A leucine gives this site its character: it sits on a helix between another leucine and a lysine, a greasy spot on a surface otherwise rich in glutamates and lysines. It belongs to the type III pantothenate kinase of an unclassified Spiroplasma, and the binder set against it here is a nanobody. Every structure and every outcome below is a computer prediction; none of it has been measured in a laboratory.

Target sequence: MKLLVDIGNSLIHLGVYQENQKVFYEQLSSNINVDKLLSCMEEFLEPFLLKIQRCIVSGVKPQFNSVIELLVEKYCWNYLLVDSVLKKILNLF

Starting nanobody: QVQLVETGGGLVQAGGSLRLSCVASGGSISTYLMGWFRQAPGKERDFVAGISWSGSSTYYQDSVKGRFTISRDNAKNTVYLQMNSLKPEDTAVYYCKAVRLYYRSRGSDDNVWGRGTLVTVSS

That leucine is the target's Leu50. In the starting model, the binder's Leu33, in CDR1, rests against Leu49 and Leu50, with framework residues Phe37 and Phe47 close by. CDR2 reaches toward Glu46 and Pro47 through Tyr59. The long CDR3 lies along Glu42, Lys74 and Tyr75. Residues are numbered sequentially along each chain, so the nanobody numbers follow no antibody scheme. The starting nanobody is the first current lead, and each mutant is compared with whichever lead stands at the time.

The first mutant carries three CDR3 substitutions: Arg106 to Gly, Asp110 to Ser and Asn111 to Asp. It shows a large predicted loss, so the lead stays. In the lead, the Asn111 side chain hydrogen-bonds to the backbone of the target's Lys74, Asp110 touches Lys74 lightly, and Arg106 has no lasting contact. The mutant has no reliable predicted placement. One possible reason is that Asp111 brings a negative charge close to the target's Glu73.

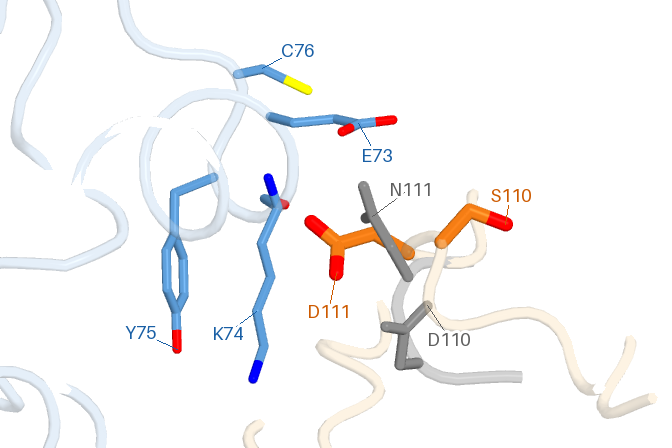
Asn111 to Asp and Asp110 to Ser, modelled on the earlier pose near Glu73, Lys74, Tyr75 and Cys76, with old side chains gray, new ones orange and target residues blue. Throughout, dashed lines are the polar contacts of just the one model drawn; the text goes by what most predictions agree on, which may be fewer bonds.

Next come Gly50 to Arg and Tyr59 to Asp in CDR2, with Lys97 to Leu in CDR3. Computed binding goes down, and the lead is kept. Gly50 sits lightly against the target's Leu50, Tyr59 covers Glu46 and Pro47, and Lys97 brushes Lys74, Tyr75 and Cys76. None of these contacts can be trusted in the mutant. A long, charged arginine in place of Gly50 probably suits the greasy Leu50 poorly.

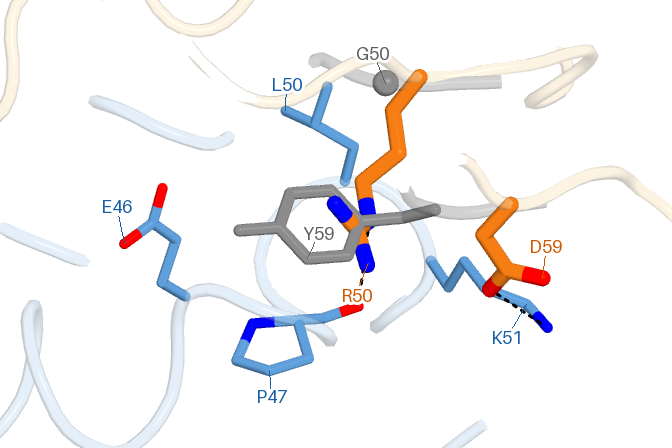
Tyr59 to Asp and Gly50 to Arg, near the target's Glu46, Pro47, Leu50 and Lys51.

Another mutant pairs Arg100 to Tyr with Tyr103 to Phe, both in CDR3. It is expected to reduce affinity sharply and is not carried forward. Arg100 holds Lys74 through its own backbone, and Tyr103 makes slight contact with Glu42. The model loses both. Since the Arg100 bond doesn't involve its side chain, the contacts alone don't explain the size of the drop.

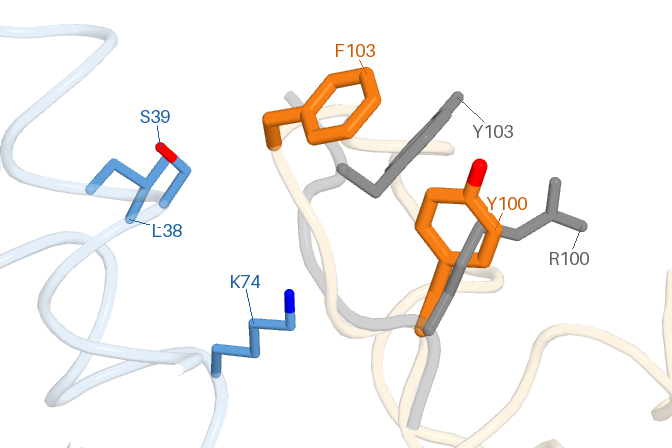
Tyr103 to Phe and Arg100 to Tyr, placed on the earlier pose near Leu38, Ser39 and Lys74.

Leu33 to Phe is then combined with Tyr102 to His and Tyr103 to Glu. The predicted loss is large, and the lead is unchanged. Leu33 packs against Leu49 and Leu50, while Tyr102 both lies against Glu42 and hydrogen-bonds to it through its backbone. No dependable interface remains. Glu103 may contribute by setting a negative charge beside the target's Glu42.

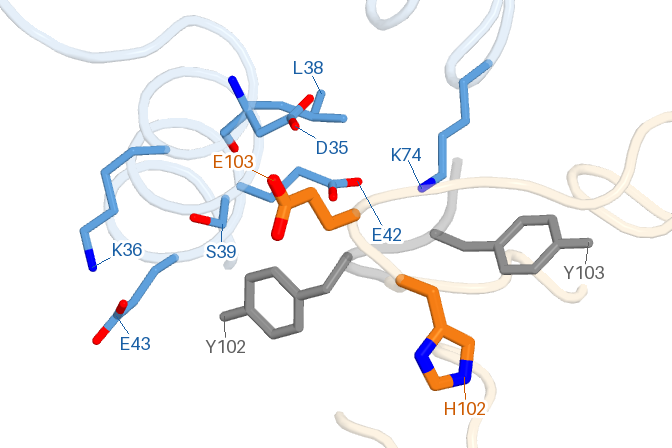
Tyr102 to His and Tyr103 to Glu, placed on the earlier pose near Asp35, Ser39, Glu42, Glu43 and Lys74.

The following mutant has Tyr59 to Glu, Leu101 to Arg and Arg104 to Phe. Computed binding is essentially level, so the lead remains in place. This interface is rearranged rather than lost. Glu59 leaves Glu46 and Pro47 and forms a salt bridge with Lys51, a natural pairing of opposite charges. Arg101 keeps only light contacts with Glu42, Glu43 and Lys74, where Leu101 had packed against Glu42 and Glu46. Phe104 now covers Leu38, Glu42, Leu71 and Lys74, and the binder's Ser52 and Trp53 close in on Glu46, but Tyr102 no longer packs against Glu42. Gains and losses seem to offset each other.

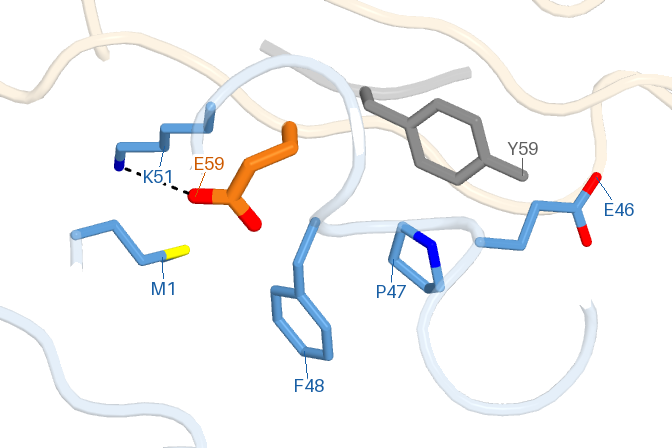
Tyr59 to Glu, near the target's Glu46, Pro47, Phe48 and Lys51.

Leu33 to Asp and Asn111 to Tyr are made together. Affinity is expected to fall steeply, and the lead stands. The old contacts are Leu33 on the two leucines and the Asn111 side chain on the backbone of Lys74; neither survives in a credible model. Aspartate's charge is likely a poor match for Leu49 and Leu50.

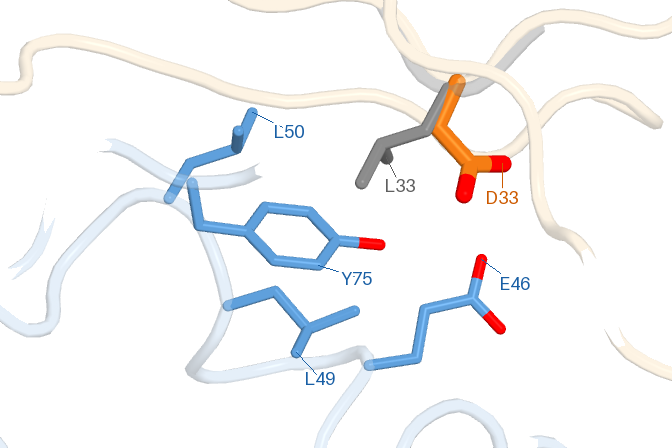
Leu33 to Asp, placed on the earlier pose near Glu46, Leu49, Leu50 and Tyr75.

Asn111 to Tyr also appears alongside Gly35 to Ile in CDR1 and Tyr59 to Gly in CDR2. This mutant takes a large predicted loss and is set aside. Gly35 only grazes Leu50, whereas Tyr59 covers Glu46 and Pro47. The new interface can't be modelled with confidence. Glycine has no side chain to replace tyrosine's cover, which may be part of the problem.

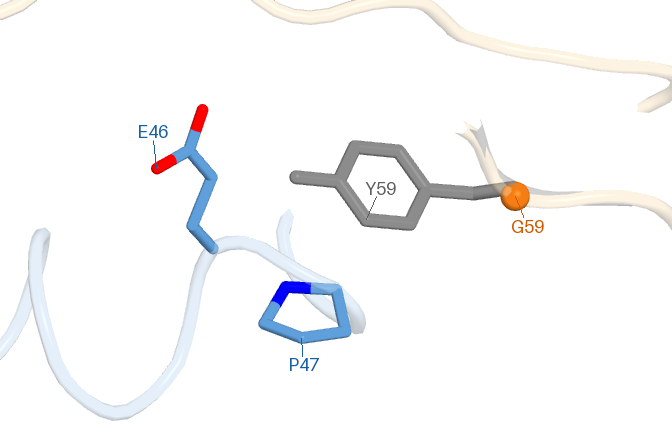
Tyr59 to Gly, placed on the earlier pose near Glu46 and Pro47.

A pair of aromatic substitutions follows: Tyr59 to Phe and Leu101 to Trp. Computed binding goes far down, leaving the lead as it was. Tyr59 had packed against Glu46 and Pro47, and Leu101 against Glu42 and Glu46. Both new residues could in principle still pack there, yet no convincing pose emerges, and the contacts don't say why.

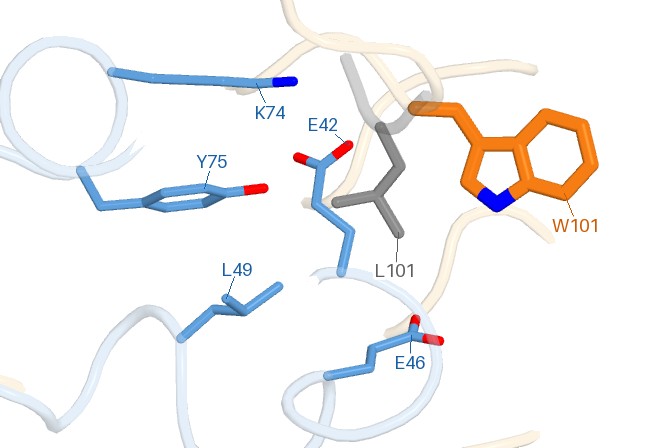
Leu101 to Trp, placed on the earlier pose near Glu42, Glu46, Leu49, Lys74 and Tyr75.

Ser52 to Pro, Tyr59 to Arg and Tyr103 to Asp make up the next mutant. It is expected to reduce affinity strongly, and the lead is retained. Ser52 makes faint contact with Glu46, Tyr59 packs beside it, and Tyr103 touches Glu42. All of this becomes uncertain. Repulsion between Asp103 and Glu42 is one plausible contributor, though the three changes can't be separated.

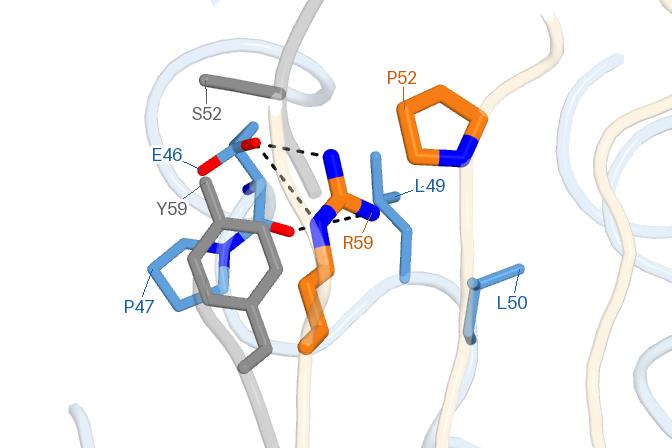
Tyr59 to Arg and Ser52 to Pro, near the target's Glu46, Pro47, Leu49 and Leu50.

Now Leu33 to Ile, Tyr102 to Ile and Arg104 to Lys are combined. The result is a steep predicted loss, with no change of lead. Leu33 had rested on the leucine pair and Tyr102 on Glu42, while Arg104 had no steady partner. The mutant yields no firm interface. Isoleucine at 102 gives up tyrosine's broad ring beside Glu42, which may matter more than the milder changes.

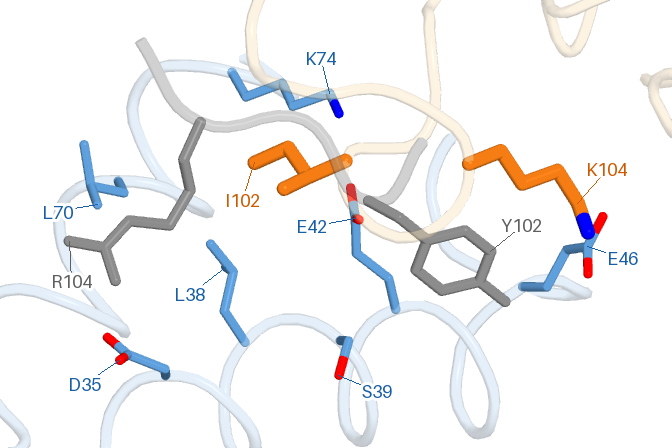
Tyr102 to Ile and Arg104 to Lys, near the target's Asp35, Leu38, Ser39, Glu42 and Lys74.

Met34 to Phe in CDR1 is joined by Val99 to Gln and Leu101 to Gln in CDR3. Computed binding drops heavily, and the lead is not replaced. Met34 barely meets Leu50; Val99 packs against Lys74 and Tyr75, and Leu101 against Glu42 and Glu46. Those contacts are no longer predicted reliably. Polar Gln99 is probably a weaker match than valine for the ring of Tyr75.

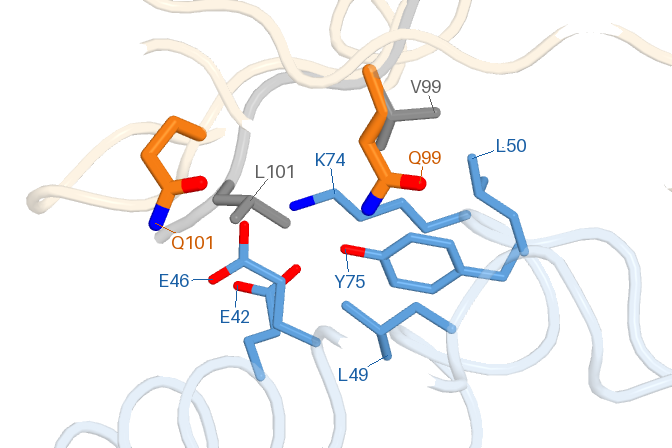
Val99 to Gln and Leu101 to Gln, placed on the earlier pose near Glu42, Glu46, Lys74 and Tyr75.

In CDR2, Ser52 to Glu is paired with Tyr59 to Met. Affinity is expected to fall by a large margin, so the lead carries on. Ser52 and Tyr59 both meet Glu46 in the lead, and Tyr59 also covers Pro47. The mutant finds no stable predicted position. Glu52 would place like charge near Glu46, a likely source of strain.

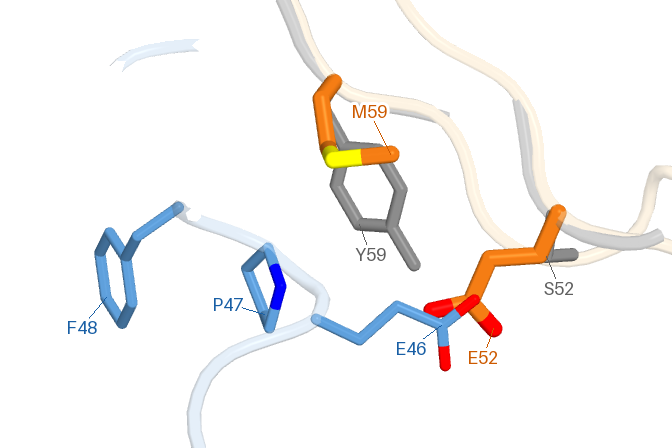
Tyr59 to Met and Ser52 to Glu, placed on the earlier pose near Glu46, Pro47 and Phe48.

Leu33 to Pro comes with Ser52 to Gly. There is a severe predicted loss, and neither substitution is kept. The packing of Leu33 on Leu49 and Leu50 disappears from any trustworthy model, along with the light touch of Ser52 on Glu46. Proline is smaller than leucine and more rigid, so it may fill the space over the leucines less well.

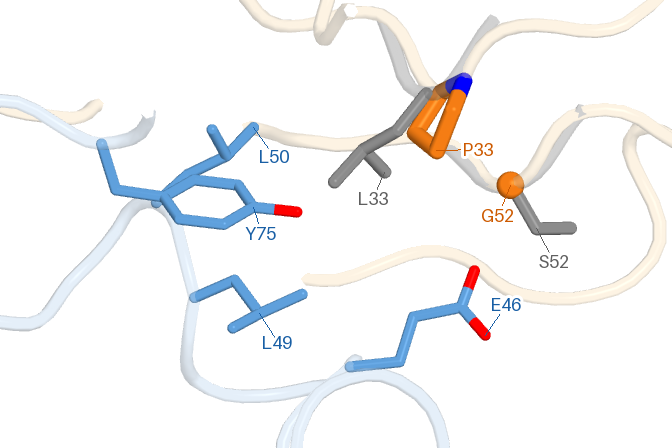
Leu33 to Pro and Ser52 to Gly, placed on the earlier pose near Glu46, Leu49, Leu50 and Tyr75.

Leu101 to Ile and Asn111 to Asp form another CDR3 pair. Computed binding goes sharply down, and the lead holds. Leu101 had packed against Glu42 and Glu46, and the Asn111 side chain had bonded to the backbone of Lys74. Neither contact can be placed now. Isoleucine is a mild change, so the added negative charge of Asp111 near Glu73 is the easier suspect, but the pair doesn't settle it.

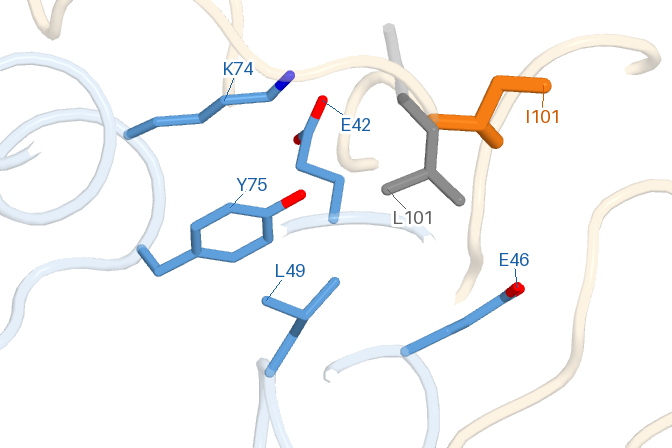
Leu101 to Ile, placed on the earlier pose near Glu42, Glu46, Leu49, Lys74 and Tyr75.

The next mutant contains Leu33 to Tyr, Gly50 to Glu and Asp110 to Ser. It is expected to reduce affinity greatly and goes no further. Leu33 and Gly50 both face the target's greasy patch, and Asp110 lightly touches Lys74; the model is unsure of all three. A charged Glu50 against the target's Leu50 is probably unfavorable.

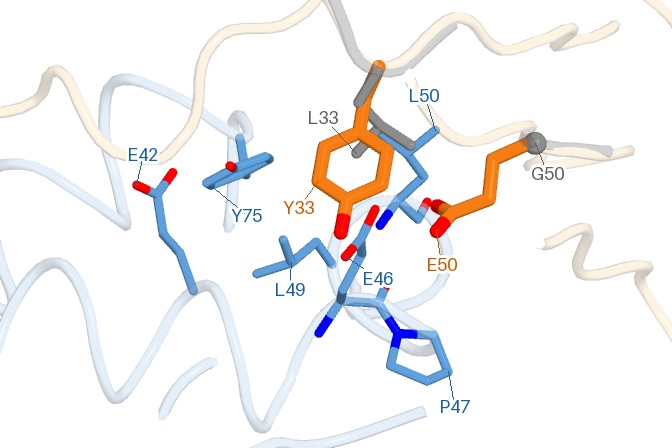
Leu33 to Tyr and Gly50 to Glu, placed on the earlier pose near Glu46, Pro47, Leu49, Leu50 and Tyr75.

Met34 to Ala and Tyr103 to Gln are made together. This mutant has a clear predicted gain and becomes the current lead. Ala34 keeps the same slight contact with Leu50 that Met34 had. Gln103 swaps a light touch on Glu42 for light touches on Leu38, Glu42, Leu70 and Lys74. A neutral, polar side chain plausibly suits this mixed surface, though the two substitutions aren't tested apart. In the new lead, Arg106 also forms a salt bridge with Glu73, and the Lys97 side chain bonds to the backbone of Lys74.

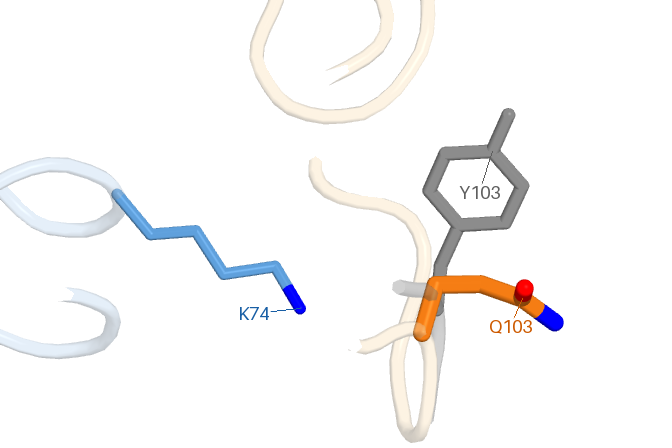
Tyr103 to Gln, near the target's Lys74.

On this new lead, Ala34 goes back to Met, together with Ser105 to Pro and Arg106 to Gly. The predicted loss is large, and the new lead stays. Ala34 has little contact to lose and Ser105 none that lasts, but Arg106 has its salt bridge with Glu73. Glycine can't make that charge pairing, a likely part of the drop.

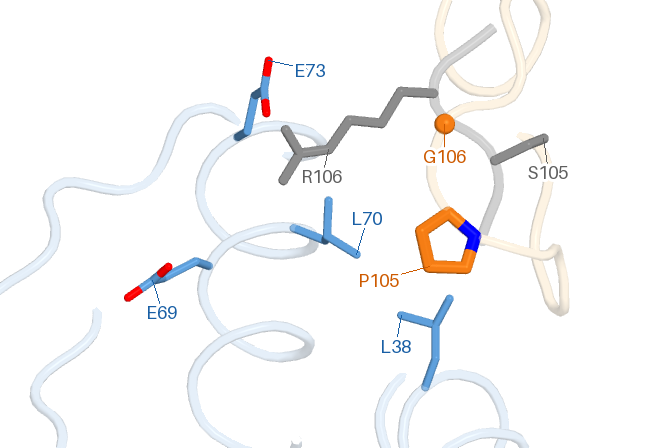
Ser105 to Pro and Arg106 to Gly, near the target's Leu38, Glu69, Leu70 and Glu73.

Ser52 to Arg, Lys97 to His and Arg106 to Gly follow. Computed binding falls a long way, and the lead is unchanged. Here the contacts can be read: Arg52 gains a salt bridge with Glu46, His97 only skims Leu50 and Lys74 in place of the hydrogen bond from Lys97, and Gly106 has no steady partner. The new charge pair apparently doesn't make up for what is lost at Lys74 and Glu73.

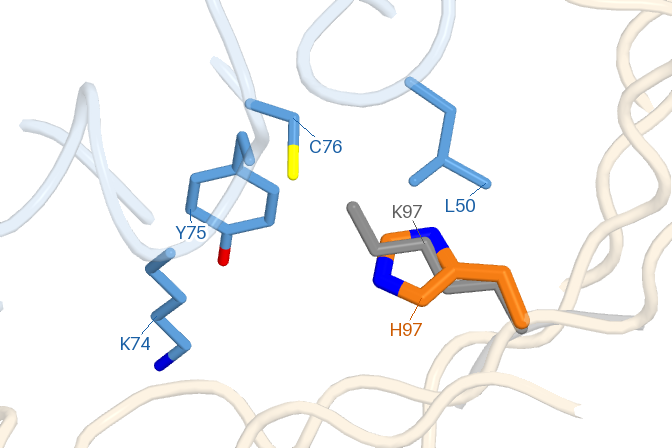
Lys97 to His, near the target's Leu50, Lys74, Tyr75 and Cys76.

Another mutant of the same lead combines Ser57 to Arg in CDR2 with Asp110 to Thr and Asn111 to Tyr in CDR3. It shows a clear predicted gain and takes over as the current lead. Ser57 had no steady contact, while Arg57 forms a salt bridge with Glu46. Thr110 packs against Lys74, which Asp110 only touched. Tyr111 gives up the side-chain bond to Lys74's backbone but lies across Glu73 and Lys74. The added charge pairing and packing probably help together; no single substitution can take the credit.

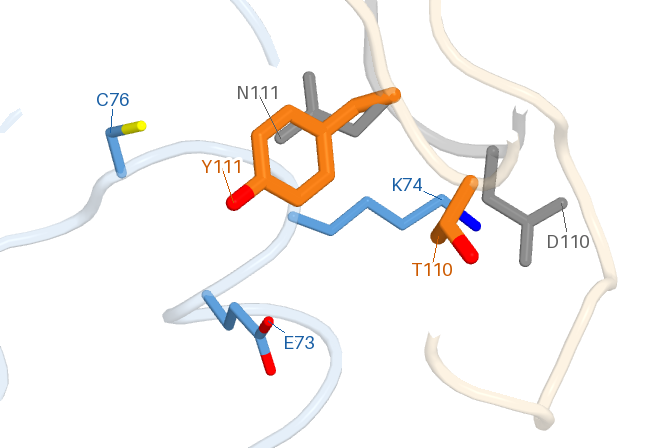
Asn111 to Tyr and Asp110 to Thr, near the target's Glu73, Lys74 and Cys76.

This last lead is the overall best, and its predicted binding is far better than that of the starting nanobody. It carries Met34 to Ala, Ser57 to Arg, Tyr103 to Gln, Asp110 to Thr and Asn111 to Tyr.

Final nanobody: QVQLVETGGGLVQAGGSLRLSCVASGGSISTYLAGWFRQAPGKERDFVAGISWSGSRTYYQDSVKGRFTISRDNAKNTVYLQMNSLKPEDTAVYYCKAVRLYQRSRGSDTYVWGRGTLVTVSS

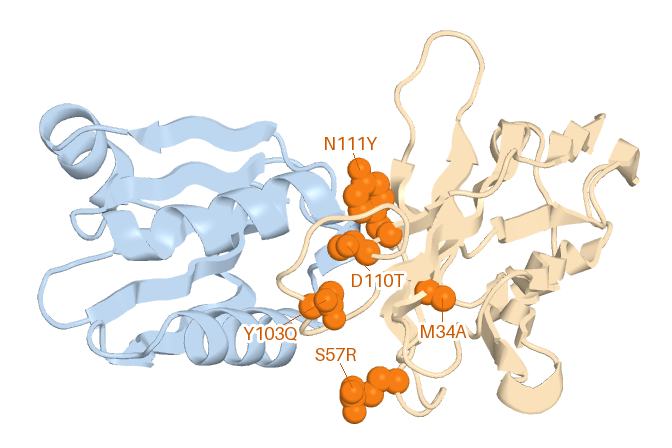
The whole final complex, with the target pale blue, the nanobody pale orange and the side chains that differ from the start shown as orange spheres.

What the predictions favor is a greasy center with well-placed charges around it. Over Leu49 and Leu50, they favor leucine at 33: Phe, Asp, Ile, Pro and Tyr all come with large losses, though always beside other substitutions. Position 50 is best left as glycine, since both charged replacements appear in weaker mutants.

Around Glu46, Arg57 supplies a positive charge, and Tyr59 packs against Glu46 and Pro47 and hydrogen-bonds to Glu46 in the final model. Glu59 is the one replacement seen without a loss, in a mutant where it pairs with Lys51. Ser52 is safest unchanged, as even an arginine that reaches Glu46 sits in a much weaker mutant.

Along Glu42, the predictions favor keeping Tyr102 and having a neutral, polar glutamine at 103, while acidic residues at 103 are best avoided. Leu101 also looks worth keeping, although arginine there is tolerated in one combination. Near Lys74 and Glu73, they favor Lys97, Val99 and Arg106, with threonine at 110 and an aromatic tyrosine at 111. That tyrosine depends on its setting: it accompanies large losses in two mutants of the starting design and a gain in the final one. Aspartate at 111 and glycine at 106 appear only in much weaker mutants, so both are poor bets here.